The target was an HPr domain-containing protein from Oscillospiraceae.

Target sequence: MIQKTFTLHSQYGFHLRPAQVMVETMTPFASDIHIQTGNDSEADAKSLLGLMSLGLADRQSVQVEISGSDEAEAMSAMEQLFQTNFGE

Starting nanobody, numbered sequentially along the chain: QVQLQESGGGLVQAGGSLRLSCAASGFTSGLGLMGWYRQAPGKEREFVAWINSIGIPKYADSVKGRFTISRDNAKNTVYLQMNSLKPEDTAVYYCARETFSLLGSPEYWGQGTQVTVSS

In silico complex, binder last:
Amino acid sequence: MIQKTFTLHSQYGFHLRPAQVMVETMTPFASDIHIQTGNDSEADAKSLLGLMSLGLADRQSVQVEISGSDEAEAMSAMEQLFQTNFGE
Amino acid sequence: QVQLQESGGGLVQAGGSLRLSCAASGFTSGLGLMGWYRQAPGKEREFVAWINSIGIPKYADSVKGRFTISRDNAKNTVYLQMNSLKPEDTAVYYCARETFSLLGSPEYWGQGTQVTVSS
């Protein structure tokens, strides 16, 4: 299990397109991948509805927890998503 | 209306290289998650590689370090560079596309291209 915190840099927050890109990227991994934004707000990174329900805003801190056989590779892909601002 | 067309297969000696191409047409939006599967005679189809819409790849363990997936979104084309080929890489290689609703199982398939690696 590995955890890392990221900052979202999106003027319009985490709308449909970034959510689709995250689901595309993470679904091929076997690991469980969870996104947290507060004490009670959590979503599966492989769930489009879950990600859209988080209501992520610009400059918001996002905690990512990954557990599984390919967790290191999945975290590397997650890092690339935030570094490239989901291709935006 | 959606079509995937593979090319670049053939016969190659062990240790050699091939580059497969998959041209996609009939899509009204970007390609999304694209990838390659392969099937040897008498075996189940197996995952080889995926690449997402922004170029992030994932590989099967059996091909890591030898195969590279890439894409050219302007041409709607996905490539698989296969290096250090082994006889066990012999298979029909299929290009595949996932849709959002079917992630984890490809919805669209090409006709396949044969790769044969001789020892």

All structures and binding effects described here were inferred by computation, and none was measured.

## Mutant 1: N52S, F100L

Together, N52S and F100L gave stronger predicted binding than the starting nanobody. In CDR2, serine kept asparagine's hydrogen bond to target T25 and packed against T25 as well as E24. In CDR3, F100 had only grazed target L48, whereas leucine rested on V23. Either substitution could have helped. This mutant became the parent, the best design so far and the base for further substitutions.

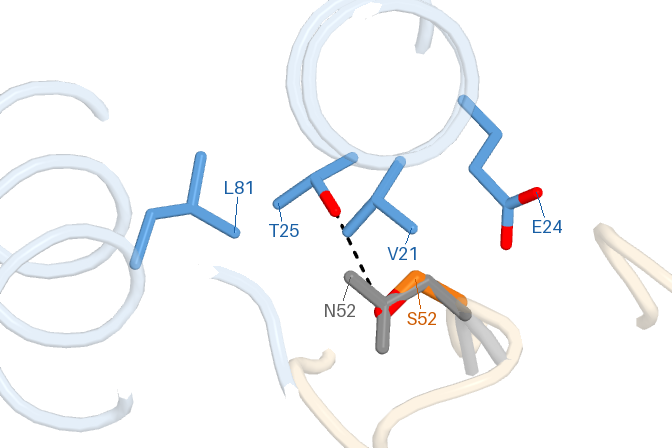
N52S beside target E24 and T25, with the old side chain gray, the new one orange and target residues blue. These views use one predicted model apiece and draw its polar contacts as dashes; the text follows the consensus of the predictions, so the two can differ.

## Mutant 2: L33N

Predicted binding was far weaker with L33N in CDR1. Leucine had packed against target E24 and P28, and the mutant could not be placed reliably on the target. A polar amide probably made a poor partner for the nonpolar proline ring. The parent was kept.

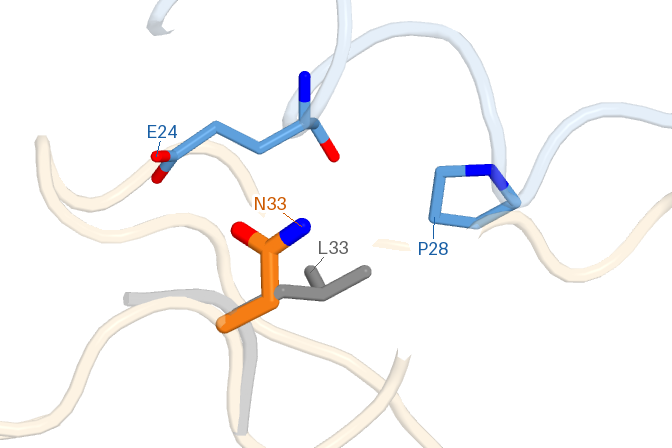
L33N laid onto the parent's pose, near target E24 and P28.

## Mutant 3: G32S, I56L

G32S with I56L made predicted binding much weaker, and both were dropped. G32 in CDR1 had brushed target E24, while I56 in CDR2 had sat against T25, A77, Q80 and L81. No dependable complex emerged. Added bulk at 32 or altered branching at 56 may have spoiled the fit.

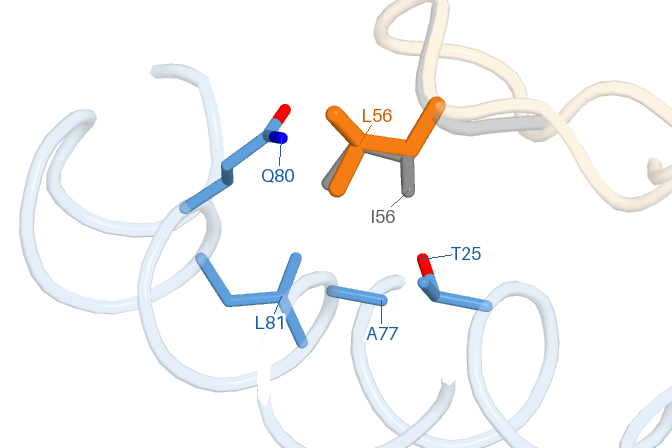
I56L among target T25, A77, Q80 and L81.

## Mutant 4: I56S, K58F

The CDR2 pair I56S and K58F left predicted binding far weaker, with no convincing binding position. Serine offered little to fill I56's place against the target helices. Phenylalanine could not replace K58's salt bridges to target D70 and E73, made alongside packing on P28 and F29. Either loss might have sufficed, and the parent stood.

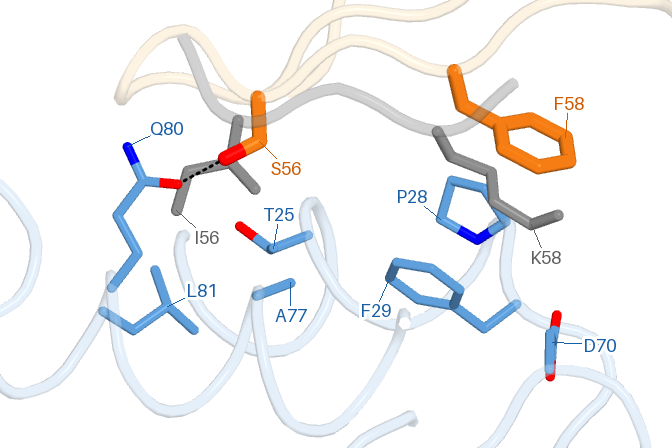
I56S and K58F with target residues including T25, P28, F29, D70 and L81.

## Mutant 5: I54E, L100H

With I54E and L100H, predicted binding was much weaker, so neither was retained. I54 in CDR2 had lain against target V21 and F86, and L100 against V23. The mutant's placement was uncertain. Both substitutions brought polar groups to hydrophobic contacts, a plausible cost at either site.

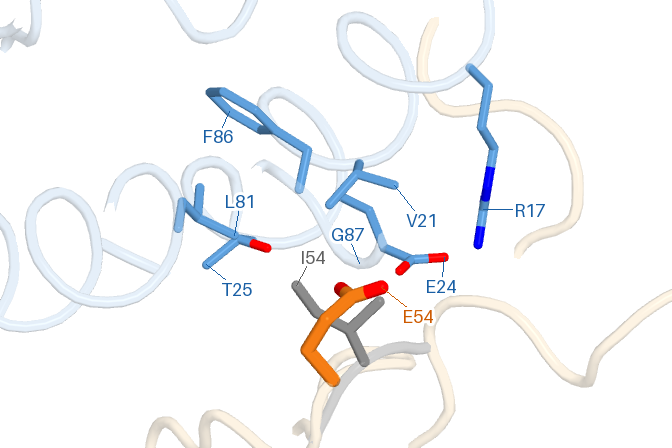
I54E with nearby target residues, including V21, L81 and F86.

## Mutant 6: K58L

K58L alone made predicted binding far weaker and was discarded. Lysine had packed against target P28, F29 and E73 and paired its charge with D70 and E73. Leucine gave no reliable complex, suggesting that a nonpolar side chain was not enough beside this acidic patch.

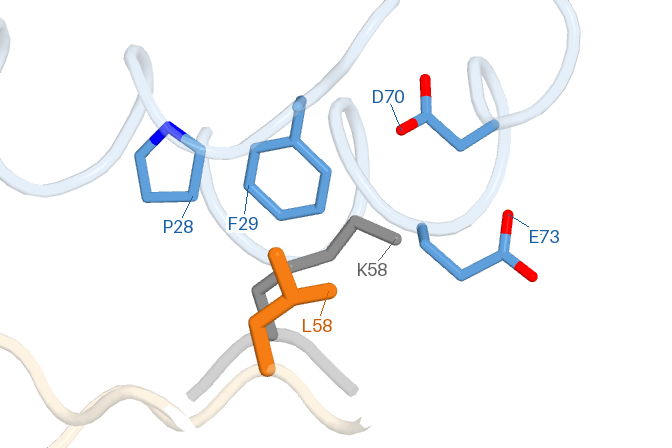
K58L near target P28, F29, D70 and E73.

## Mutant 7: G30S, S52A

Predicted binding was about the same after G30S and S52A, and the parent stayed. Position 30 in CDR1 made no lasting contact either way. Alanine still packed on target E24 and T25 but lacked the hydrogen bond to T25, and binder S53 lost its own to R17. A new backbone hydrogen bond from binder G32 to target E24, and packing of binder I54 on L81, may have compensated.

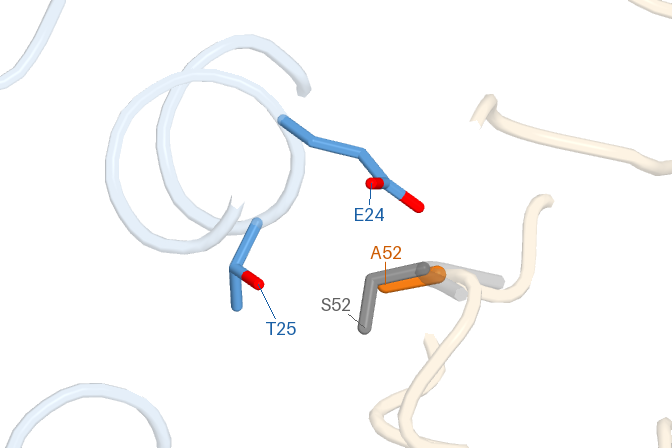
S52A beside target E24 and T25.

## Mutant 8: S101T

S101T in CDR3 gave stronger predicted binding and was carried forward. Neither side chain touched the target consistently, so the effect was probably indirect, perhaps through the branched threonine shaping the loop. Binder L103 gained packing on target P28, and binder L33 exchanged its packing on E24 for a backbone hydrogen bond.

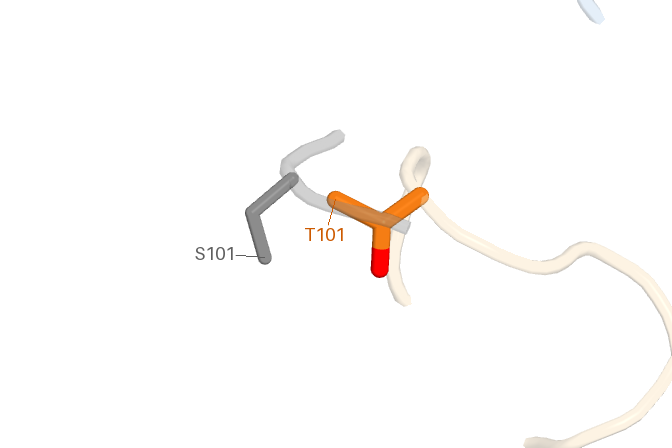
S101T, with no target residue close enough to draw.

## Mutant 9: L31F

Predicted binding became weaker with L31F in CDR1, so the parent kept leucine. L31 had made no steady contact, and the ring only skimmed target Q20. Meanwhile, binder L103 came away from target P28, a loss that may have outweighed so light a touch.

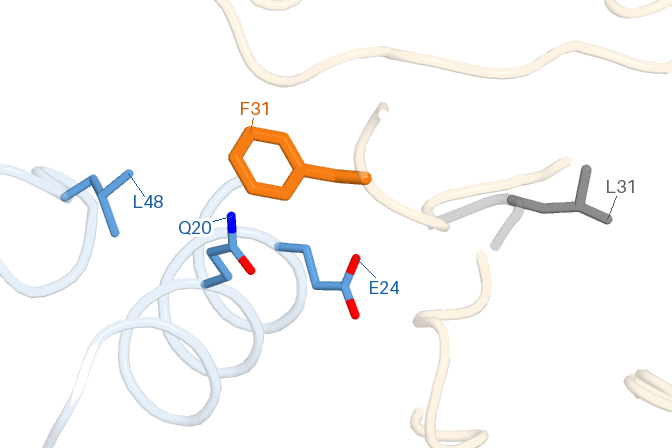
L31F near target Q20, E24 and L48, with the parent laid onto the mutant's pose.

## Mutant 10: W50V, P57Y

W50V and P57Y in CDR2 produced far weaker predicted binding and were set aside. Valine still met target P28, as tryptophan had, but tyrosine lost proline's faint contact with F29. The hydrogen bonds from binder L33 to target E24 and binder S52 to T25 disappeared. Losing tryptophan's bulk or proline's rigidity may have unsettled the region.

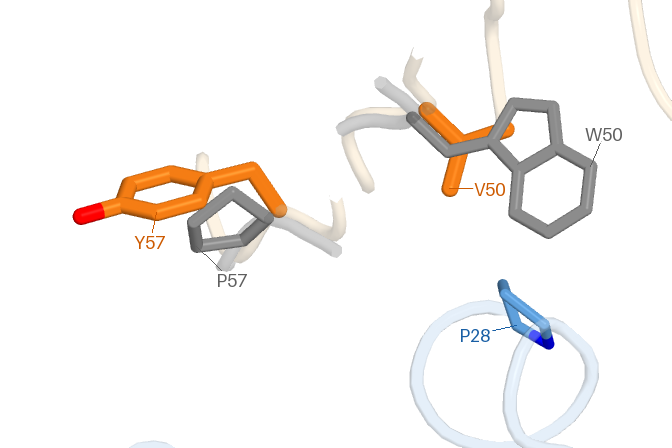
W50V and P57Y with target P28.

## Mutant 11: P57N, K58I

Combining P57N with K58I made predicted binding much weaker, and the parent was unchanged. P57 had lightly touched target F29, while K58 had packed on P28 and F29 and formed a salt bridge with D70. The mutant found no trustworthy placement. This fitted the apparent need for charge at 58, although P57N could also have contributed.

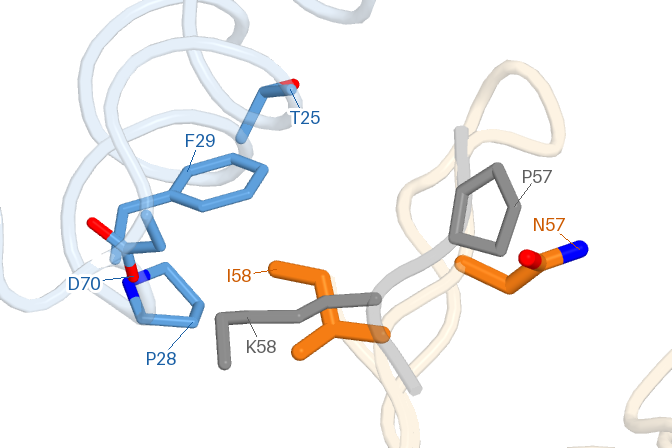
P57N and K58I near target T25, P28, F29 and D70.

## Mutant 12: S52P, L103F

Predicted binding was far weaker for S52P with L103F, and the pair was rejected. Proline kept the packing on target E24 and T25 without serine's hydrogen bond, and F103 lost leucine's contacts with T27 and P28. New packing of binder L100 on target Q20 and binder L102 on L48 did not compensate. Since mutant 7 had tolerated losing that hydrogen bond, proline's backbone constraint or the CDR3 change seemed likelier causes.

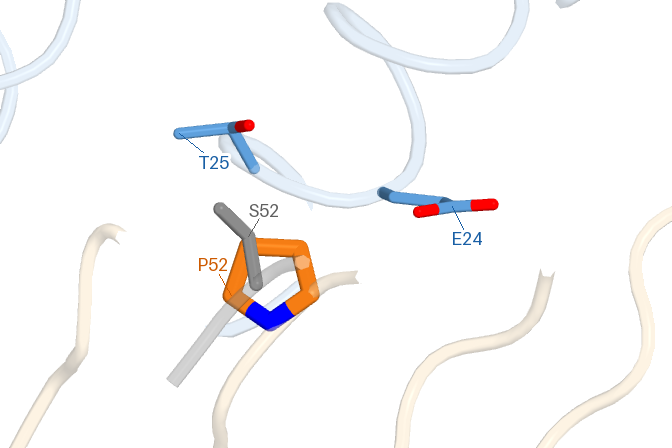
S52P beside target E24 and T25.

## Mutant 13: I56V, Y59D

I56V and Y59D left predicted binding essentially level and were not adopted. Valine kept target T25, A77 and Q80 and traded L81 for F29, perhaps fitting because it branches like isoleucine. In CDR2, D59 lost tyrosine's marginal contact with target E73. Binder I54 also parted from target V21 and F86, and the contacts did not explain why these losses cost so little.

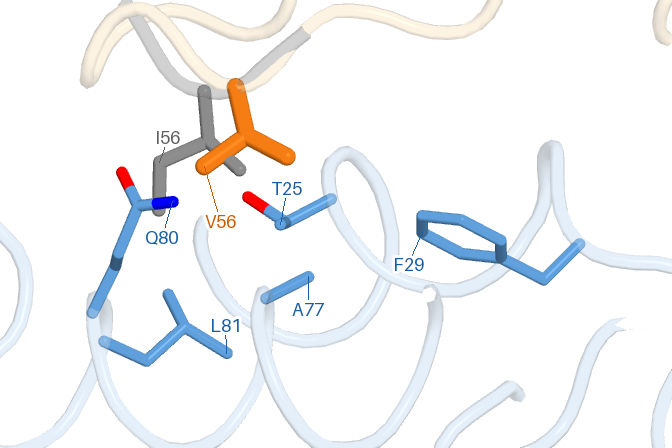
I56V among target T25, F29, A77, Q80 and L81.

## Mutant 14: L31F, L100F

L31F with L100F yielded stronger predicted binding and a new parent. F31 packed on target R17, where leucine had lacked a steady partner. The restored F100 kept leucine's packing on target V23, E24 and T27 and added a backbone hydrogen bond to Q20. Binder L102 reached target L48, while L103 left T27 and P28. Because L31F alone had been unfavorable, its effect appeared to depend on position 100.

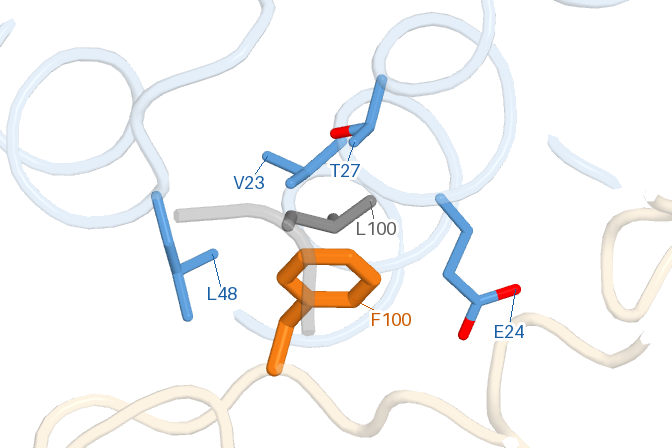
L100F near target V23, E24, T27 and L48, with the previous parent laid onto the mutant's pose.

## Mutant 15: E98K, L103F

The CDR3 substitutions E98K and L103F made predicted binding stronger, and both joined the parent. Neither position engaged the target steadily before or after, so the contacts did not explain the gain or show which substitution supplied it.

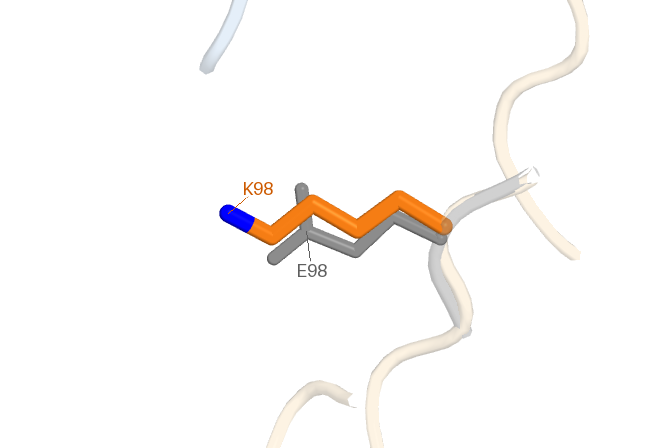
E98K, with no target residue near enough to show.

## Mutant 16: F31H, I56Y

Much weaker predicted binding followed F31H and I56Y, and neither was kept. Histidine preserved the contact with target R17. Tyrosine retained T25, A77 and Q80 but lost L81, and binder S52 lost its hydrogen bond to T25. The large ring may have fitted poorly at 56, though a cost from F31H could not be excluded.

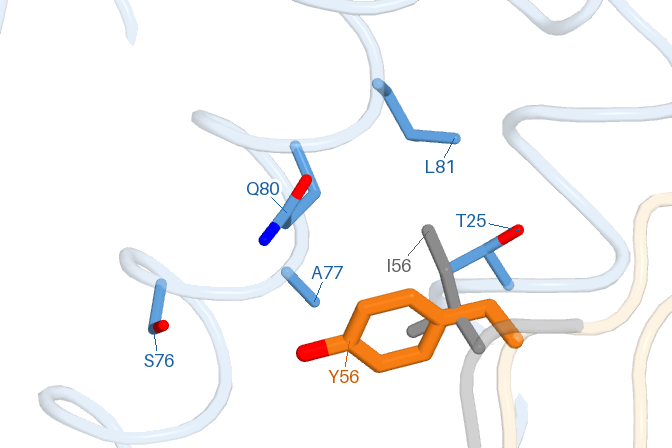
I56Y among target T25, S76, A77, Q80 and L81.

## Mutant 17: F31Y, L33M

With F31Y and L33M, predicted binding was weaker, so the parent remained. Tyrosine still lay against target R17, and methionine added T27 to leucine's contacts with E24 and P28. These contacts offered no clear reason for the decline.

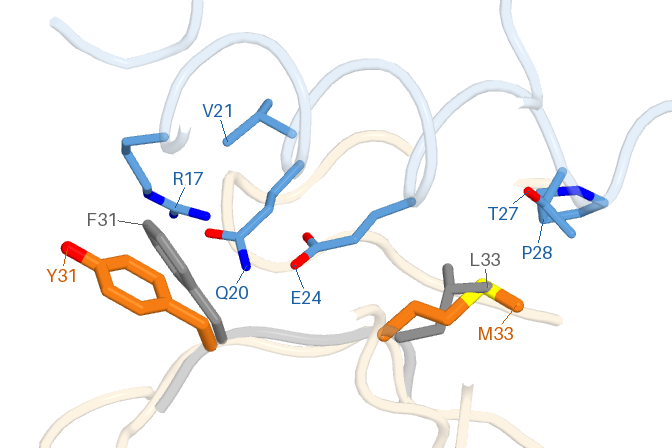
F31Y and L33M with target residues including R17, E24, T27 and P28.

## The best design and what the predictions favored

Mutant 15 was the best overall, with far stronger predicted binding than the start and a confidently modelled interface. It carried L31F, N52S, E98K, S101T and L103F.

Final sequence: QVQLQESGGGLVQAGGSLRLSCAASGFTSGFGLMGWYRQAPGKEREFVAWISSIGIPKYADSVKGRFTISRDNAKNTVYLQMNSLKPEDTAVYYCARKTFTLFGSPEYWGQGTQVTVSS

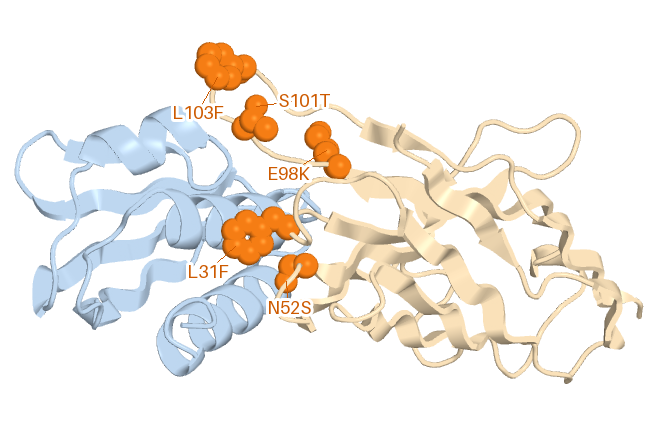
The final complex, with the target pale blue, the binder pale orange and side chains that differ from the start as orange spheres.

The predictions favored hydrophobic packing along the target's helices, with positive charge at its acidic edge. CDR2 carried much of the interface. Binder I54 lay on target V21, L81 and F86, and position 56 suited isoleucine or valine against T25, A77 and Q80. A small residue suited 52, beside S53's hydrogen bonds to target E24. Binder K58 paired with target D70 and E73, and framework K64 with E73.

Binder L33 and W50 covered target P28. Phenylalanines at 31 and 100 were favored as a pair, against target R17 and the V23, E24 and T27 surface respectively, while binder L102 packed on L16 and L48. Threonine at 101 and the K98/F103 pair helped without steady contact.

The clearest things to avoid were a polar residue such as asparagine at 33 and loss of the lysine at 58. With less certainty, because they came in pairs, the predictions also disfavored leucine, serine or tyrosine at 56, proline at 52, polar residues at 54 and 100, and replacement of W50 and P57.